# A minibinder against a Knr4/Smi1-like protein

A cysteine flanked by two glycines sat in one loop of the target, a Knr4/Smi1-like domain-containing protein from Pseudoduganella armeniaca. A 65-residue minibinder was modelled across it. Every structure and binding outcome described here was computed, not measured.

Target sequence: MTHDWQVIEVLLQAATLPPDATLPAGIPDTALQQLQAAFGRELPPQLVDWLRRSNGPCAGPGGLFGYATGTRHLDIDYYWELYPAWRERGWIPVAGDGCGNYYVLLATGAAAAPVAFIDTAEGDDTLAYLVASDLWHFIDFYLRSDAGEGGWPFDQDDVLASDPMLANAAGAPLPWLAD

Starting binder: MRRRRFNPWNPRTDEELEEFLRRFLRPLEEYLRRHRDDDDSEDVEQYLKFREFFLEKVLRRFFRR

Predicted structure:
Amino acid sequence: MTHDWQVIEVLLQAATLPPDATLPAGIPDTALQQLQAAFGRELPPQLVDWLRRSNGPCAGPGGLFGYATGTRHLDIDYYWELYPAWRERGWIPVAGDGCGNYYVLLATGAAAAPVAFIDTAEGDDTLAYLVASDLWHFIDFYLRSDAGEGGWPFDQDDVLASDPMLANAAGAPLPWLAD
Amino acid sequence: MRRRRFNPWNPRTDEELEEFLRRFLRPLEEYLRRHRDDDDSEDVEQYLKFREFFLEKVLRRFFRR
């Protein structure tokens, strides 16, 4: 299945947001340049494309993160302040699970970077398992699960039907194999 | 047979709901401790509104099943 912004836009428009919240505009150029400087490496192209479309929507259990959003707990660099080693390792927090844990994009220099889960109670320096082969598949899974759909991330058949490239992604264990 | 893991924010059984509630409170307590002396009450207020909305969404979904 091909994933892109058009698929994600439909899911975002349907997302249930907090009262008085609306979907944000894309990131301004100056804020994007500041994020690039703060990270110190080239940002994954999918992240740049995503941020230019929607900068930190209050969708999903912990929110989808952006930069200079006006809401500090949705800012990527807030979590780099809490966990400085993540930035040094090329781990870009992109969403929360609402329970104190985070999804991080593994910036490896490839055009598509996989997304992993960090369970901060078990270890904030350990990638617990992969959840998607790239950012677009992650956002799709995340928003569908927030709407009540089951299967992600632990049901192998459901996940691989939607994101078959995850079977070959590296950096952390697959969820159905993680201890 | 091992108990299947689940996303804590999508509980389906009473046991899973109890686990969600425990996990929901941890980041709330940590945030409030971290920002206890924060002069920017707007950030704290926005965070608490988001947490309340998230809790209500999970509970509403659980009891609709």

The binder's N-terminal loop placed W9 against target P61, D97 and W152. Helix 1 crossed the cysteine, target C99, and reached target Y78. Helix 2 laid F50, F53 and F54 over target loops containing P18 and P61. Each variant was made from the baseline, the best design so far, and compared with it.

## W9D, K57L, V58F

Here W9D, K57L and V58F were examined. Predicted binding was greatly diminished. Binder W9 had rested on target P61, D97 and W152, whereas D9 only hydrogen-bonded to target S145. L57 gave up the lysine's salt bridge to target D146, and position 58 made no lasting contact either way. Replacing a broad ring with a small charged group was a plausible cost, though not separable from the other changes.

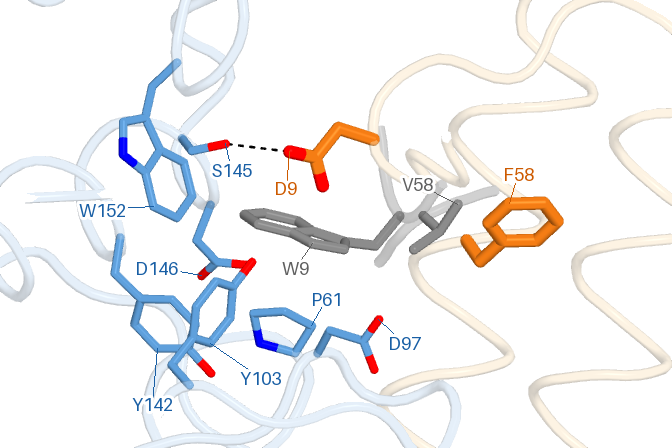
Binder W9D and V58F with target P61, D97 and W152, showing old side chains in gray, new ones in orange and target residues in blue. Throughout, dashed lines are the polar contacts of just the one model drawn; the description keeps to bonds found in a majority of the models.

## R34F, F50N, F53L

R34F, F50N and F53L together were likely very detrimental to binding. Binder F34 lay against target Y78 and L82 but could not keep the arginine's hydrogen bond to Y78. N50 hydrogen-bonded to the backbone of target P61 while leaving G62 and H73, and L53 no longer reached target P19. The short, polar asparagine may have covered this largely nonpolar patch poorly.

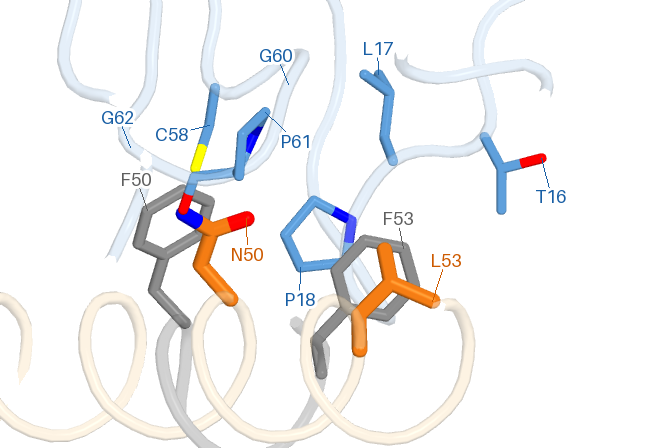
Binder F50N and F53L with target T16, L17, P18 and P61.

## P27H, Q46V, Y47F

For the P27H, Q46V and Y47F variant, binding probably improved. Binder H27 covered target C99 and G100 as proline had, F47 stayed on target H73, and V46 only grazed target T71 and H73. Elsewhere, binder W9 gained target Y142, and binder R23 formed a salt bridge with target D119. Removing a proline may have steadied helix 1, but no change was tested alone. All three entered the baseline.

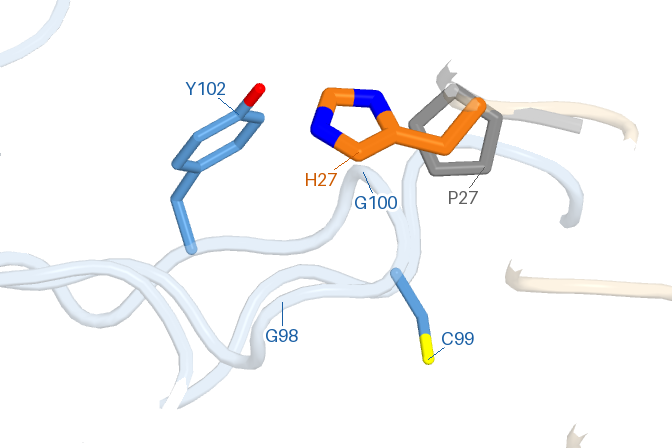
Binder P27H with target G98, C99, G100 and Y102.

## F24M, H35M, F53S

Next came F24M, H35M and F53S. The predicted call was sharply reduced binding. Binder F53 had spanned target T16 through P19, while serine only brushed P18. M35 lost the histidine's hydrogen bond and packing with target Y78, and position 24 remained marginal. Uncovering either patch could have contributed.

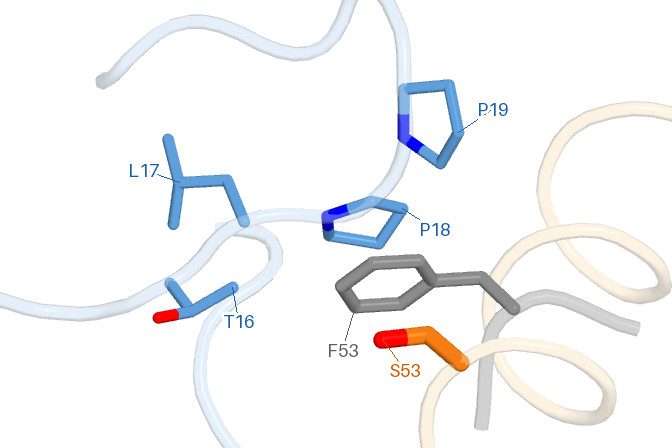
Binder F53S with target T16, L17, P18 and P19.

## R2K, R26Y, F50Y

In the R2K, R26Y and F50Y variant, the modelled interaction was roughly preserved. Binder Y50 kept target P18 and C58, trading G62 and G63 for H73. Y26 lost the arginine's contact with target A121, and position 2 stayed peripheral. An added hydroxyl at position 50 seemed tolerable. The baseline stood.

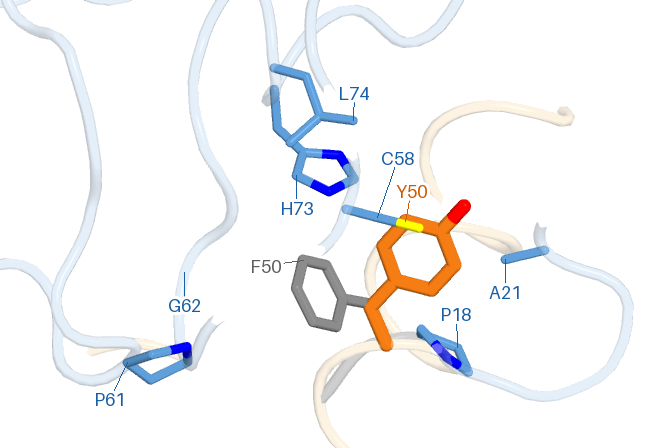
Binder F50Y with target P18, C58, G62 and H73.

## R5Y, R34G, R51N

R5Y, R34G and R51N brought predicted binding down. Binder Y5 kept target F154 but lost the salt bridge to D179. G34 left target Y78 and L82, and N51 lost the arginine's hydrogen bonds to the target backbone at P61 and G98. Asparagine was perhaps too short, and glycine may also have loosened helix 1.

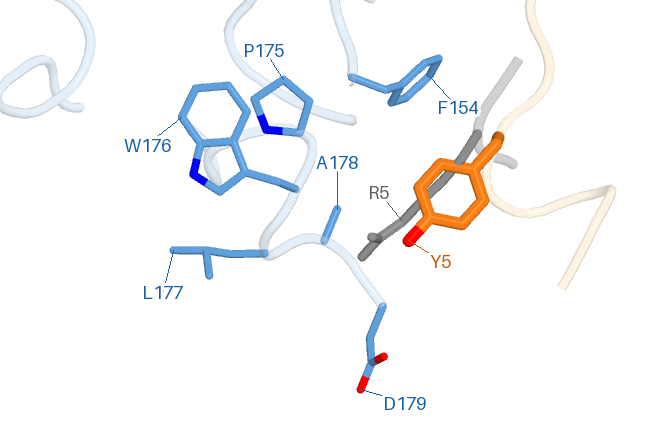
Binder R5Y with target F154, P175 and D179.

## R5D, N7Y, R23Y

Here the changes were R5D, N7Y and R23Y. Computed binding was severely diminished. The variant could not be placed reliably, so its contacts were unknown. In the baseline, binder R5 and R23 had paired with target D179 and D119, and binder N7 had skimmed target W152. Charge repulsion at position 5 or crowding at position 7 remained conjectures.

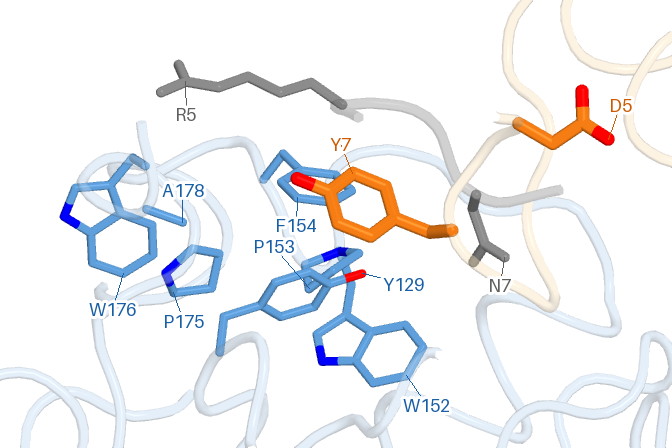
Binder N7Y and R5D, laid onto the earlier design's pose, with target Y129, W152 and F154.

## D43K, F53S, F54Y

D43K, F53S and F54Y were likely detrimental to binding. Binder S53 again retained only target P18 from the stretch that phenylalanine had covered. Y54 kept target P61 and G98, while K43, replacing a lightly engaged aspartate, lay against the similarly charged target R72. A second decline with serine suggested that position 53 needed bulk, although both variants carried other changes.

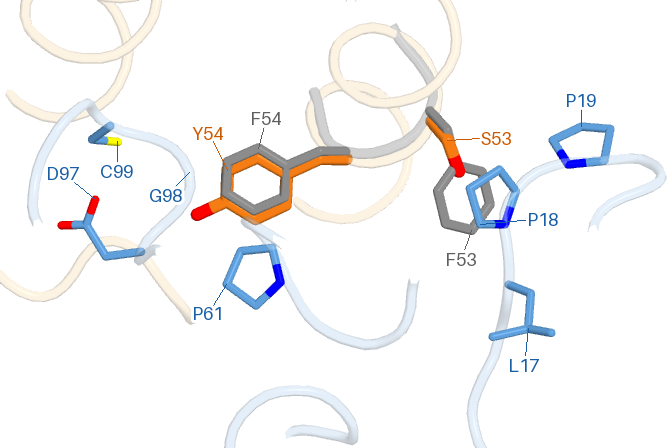
Binder F53S and F54Y with target P18, P19, P61 and G98.

## V46A, F53H, F54L

For V46A, F53H and F54L, binding probably persisted about unchanged. Binder H53 lost target P19 but still covered T16, L17 and P18, adding a hydrogen bond to the T16 backbone. L54 kept target P61 and G98, and A46 was as marginal as valine. Position 54 apparently did not require a ring. None of these changes was kept.

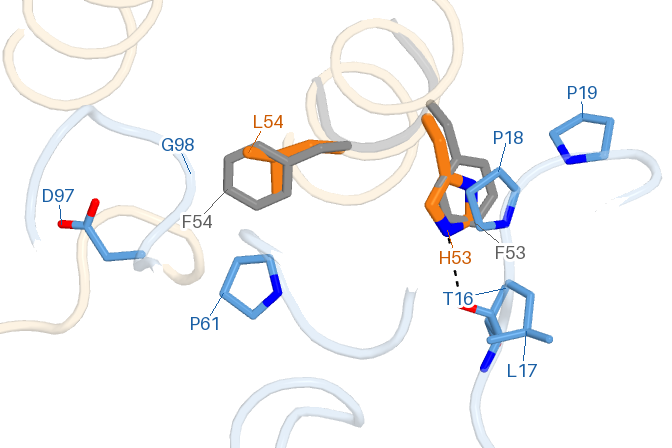
Binder F53H and F54L with target T16, P18, P61 and G98.

## N7P, F50R, E52R

The next variant carried N7P, F50R and E52R, and the predicted call was little effect on binding. Binder R50 left target G62 and G63, kept P18 and C58, and formed a salt bridge with D20. Its long stem may have partly replaced the ring. Binder P7 met target P153, while position 52 stayed off the interface. The baseline was retained.

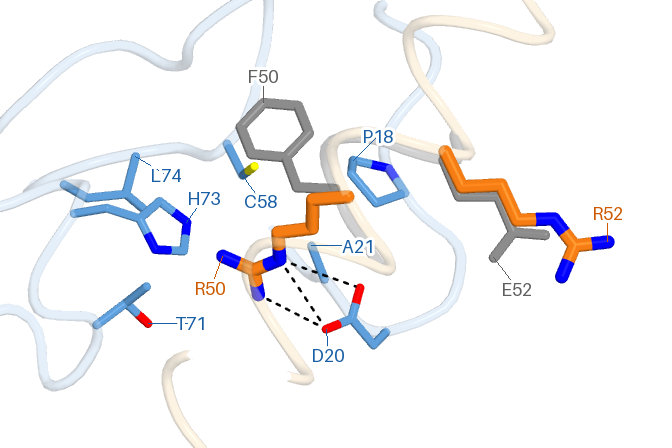
Binder F50R and E52R with target P18, D20 and C58.

## W9I, H27L, D43W

In the W9I, H27L and D43W variant, the modelled interaction was greatly weakened. Binder I9 touched much the same pocket as tryptophan, exchanging target D97 for D146. L27 stayed on target C99 and G100, and W43 found no stable partner. These contacts did not explain so large a decline, though a branched side chain may have filled the pocket less well than a flat ring.

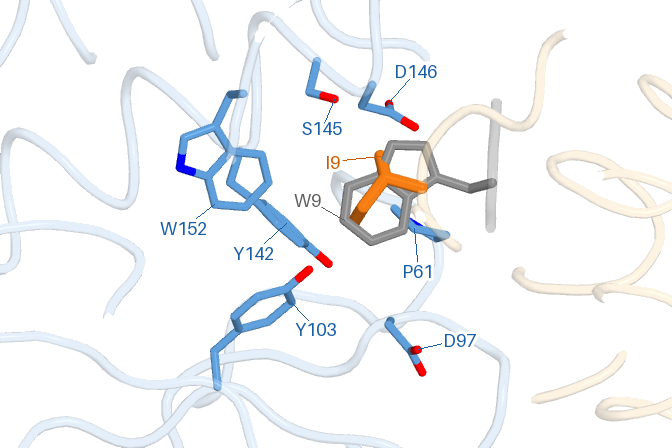
Binder W9I with target P61, Y103, Y142 and W152.

## R4E, N7R, F47W

R4E, N7R and F47W sent predicted binding far below the baseline. No dependable placement emerged. Previously, binder R4 had grazed target E122 and F154, N7 had sat near target W152, and F47 had rested on target H73. Both large replacements at position 7 had now accompanied an unresolved pose, unlike compact proline, hinting at limited room.

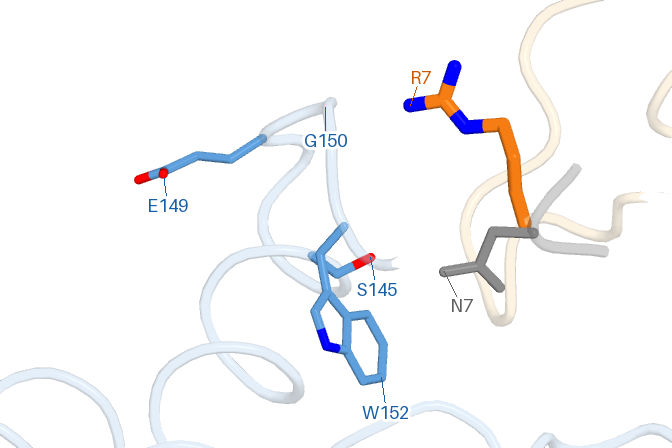
Binder N7R with target S145, E149, G150 and W152.

## F6H, R34Q, F53W

Here F6H, R34Q and F53W were examined, and computed binding was essentially unaffected. Binder W53 covered target T16 through P19 just as phenylalanine had. Position 6 remained barely involved. Q34 lost the hydrogen bond to target Y78, suggesting that this bond alone did not explain the earlier declines with F34 and G34. The changes were not carried forward.

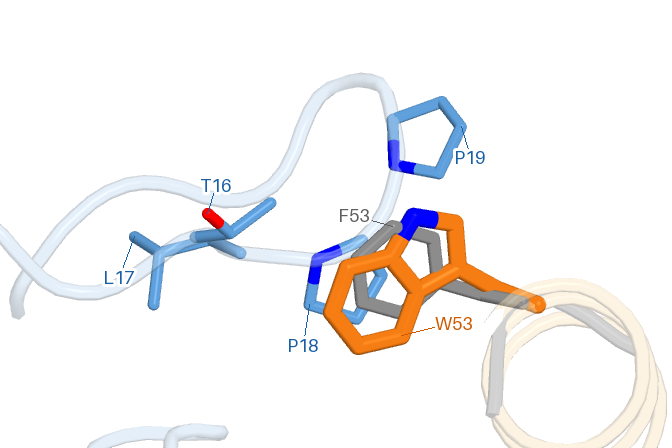
Binder F53W with target T16, L17, P18 and P19.

## H27D, L28T, F54Q

H27D, L28T and F54Q were likely about neutral for binding. Binder D27 still covered target C99 and G100, and position 28 remained out of contact. Q54 left target G98, stayed on P61 and hydrogen-bonded to the G60 backbone, perhaps compensating for the ring. Binder H35 lost its hydrogen bond to target Y78 as binder Y31 gained contact there. The baseline held.

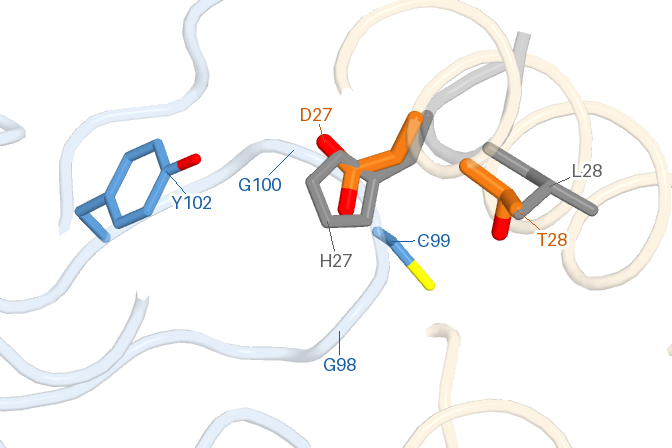
Binder H27D and L28T with target C99, G100 and Y102.

## R5H, F6L, R51Q

For R5H, F6L and R51Q, binding probably stayed much the same. Binder H5 lost the salt bridge to target D179 but nestled against Y129, F154 and A178, while L6 remained peripheral. Q51 lost the backbone hydrogen bond to target P61 but kept the one to G98, which the shorter asparagine had missed. These changes were set aside.

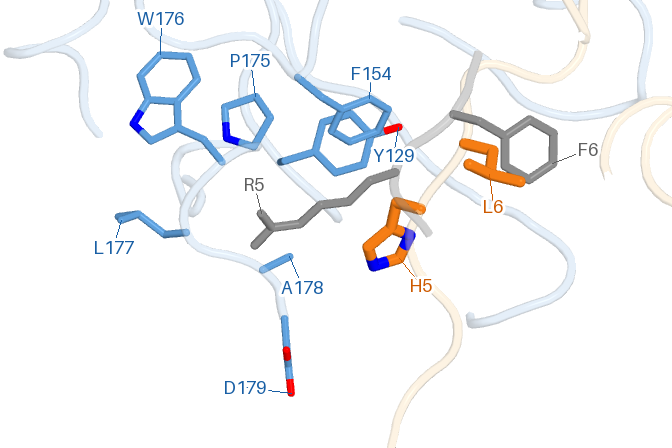
Binder R5H and F6L with target Y129, F154 and D179.

## F24L, F50M, F53M

With F24L, F50M and F53M, the predicted call was enhanced binding. Binder M50 kept target C58 and G62 while releasing P18 and G63. M53 covered target T16 through P18, and L24 only skimmed target G98 and C99. Binder F6, N7 and P8 gained contacts with target C99, F154 and D97, respectively. Flexible methionines may have fitted the loops better, but the contacts alone did not explain the gain, since L53 had touched the same residues as M53. All three changes were kept.

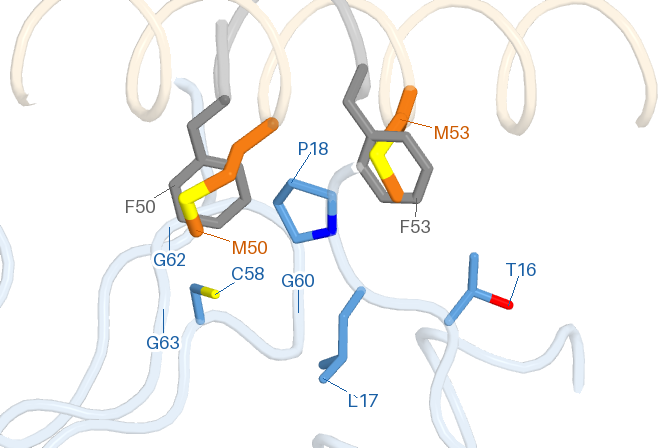
Binder F50M and F53M with target T16, L17, P18, C58 and G62.

## What the predictions favored

The best design combined F24L, P27H, Q46V, Y47F, F50M and F53M. It was predicted to bind better than the start, with a confidently modelled interface.

Final binder: MRRRRFNPWNPRTDEELEEFLRRLLRHLEEYLRRHRDDDDSEDVEVFLKMREMFLEKVLRRFFRR

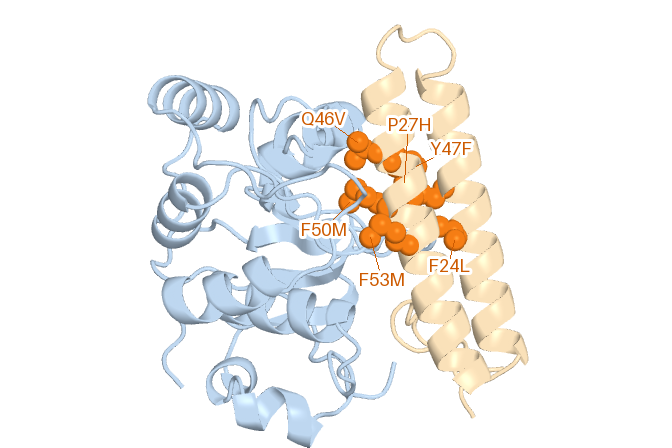
The final complex, with the target in pale blue, the binder in pale orange and side chains that differ from the start as orange spheres.

Since changes always came in groups, preferences at single positions remained inferences. The predictions favored tryptophan at binder position 9, in the pocket lined by target P61, Y103, Y142 and W152. They favored methionines at binder positions 50 and 53, over target C58 and G62 and over T16 through P18. Tyrosine or arginine at 50 and histidine or tryptophan at 53 appeared tolerable. Binder position 54, on target P61, accepted phenylalanine, leucine or glutamine.

Around this core, the favored design covered target C99 with F6, F20 and H27, target H73 with F47, and target Y78 with R34 and H35. Binder R3, R23 and K57 paired with the acidic target residues E122, D119 and D146. Binder position 51 seemed to suit a long hydrogen-bond donor.

The predictions argued against replacing binder W9, shrinking position 53 to serine, putting asparagine at 50 or 51, enlarging position 7, or adding acidic side chains at 4 or 5.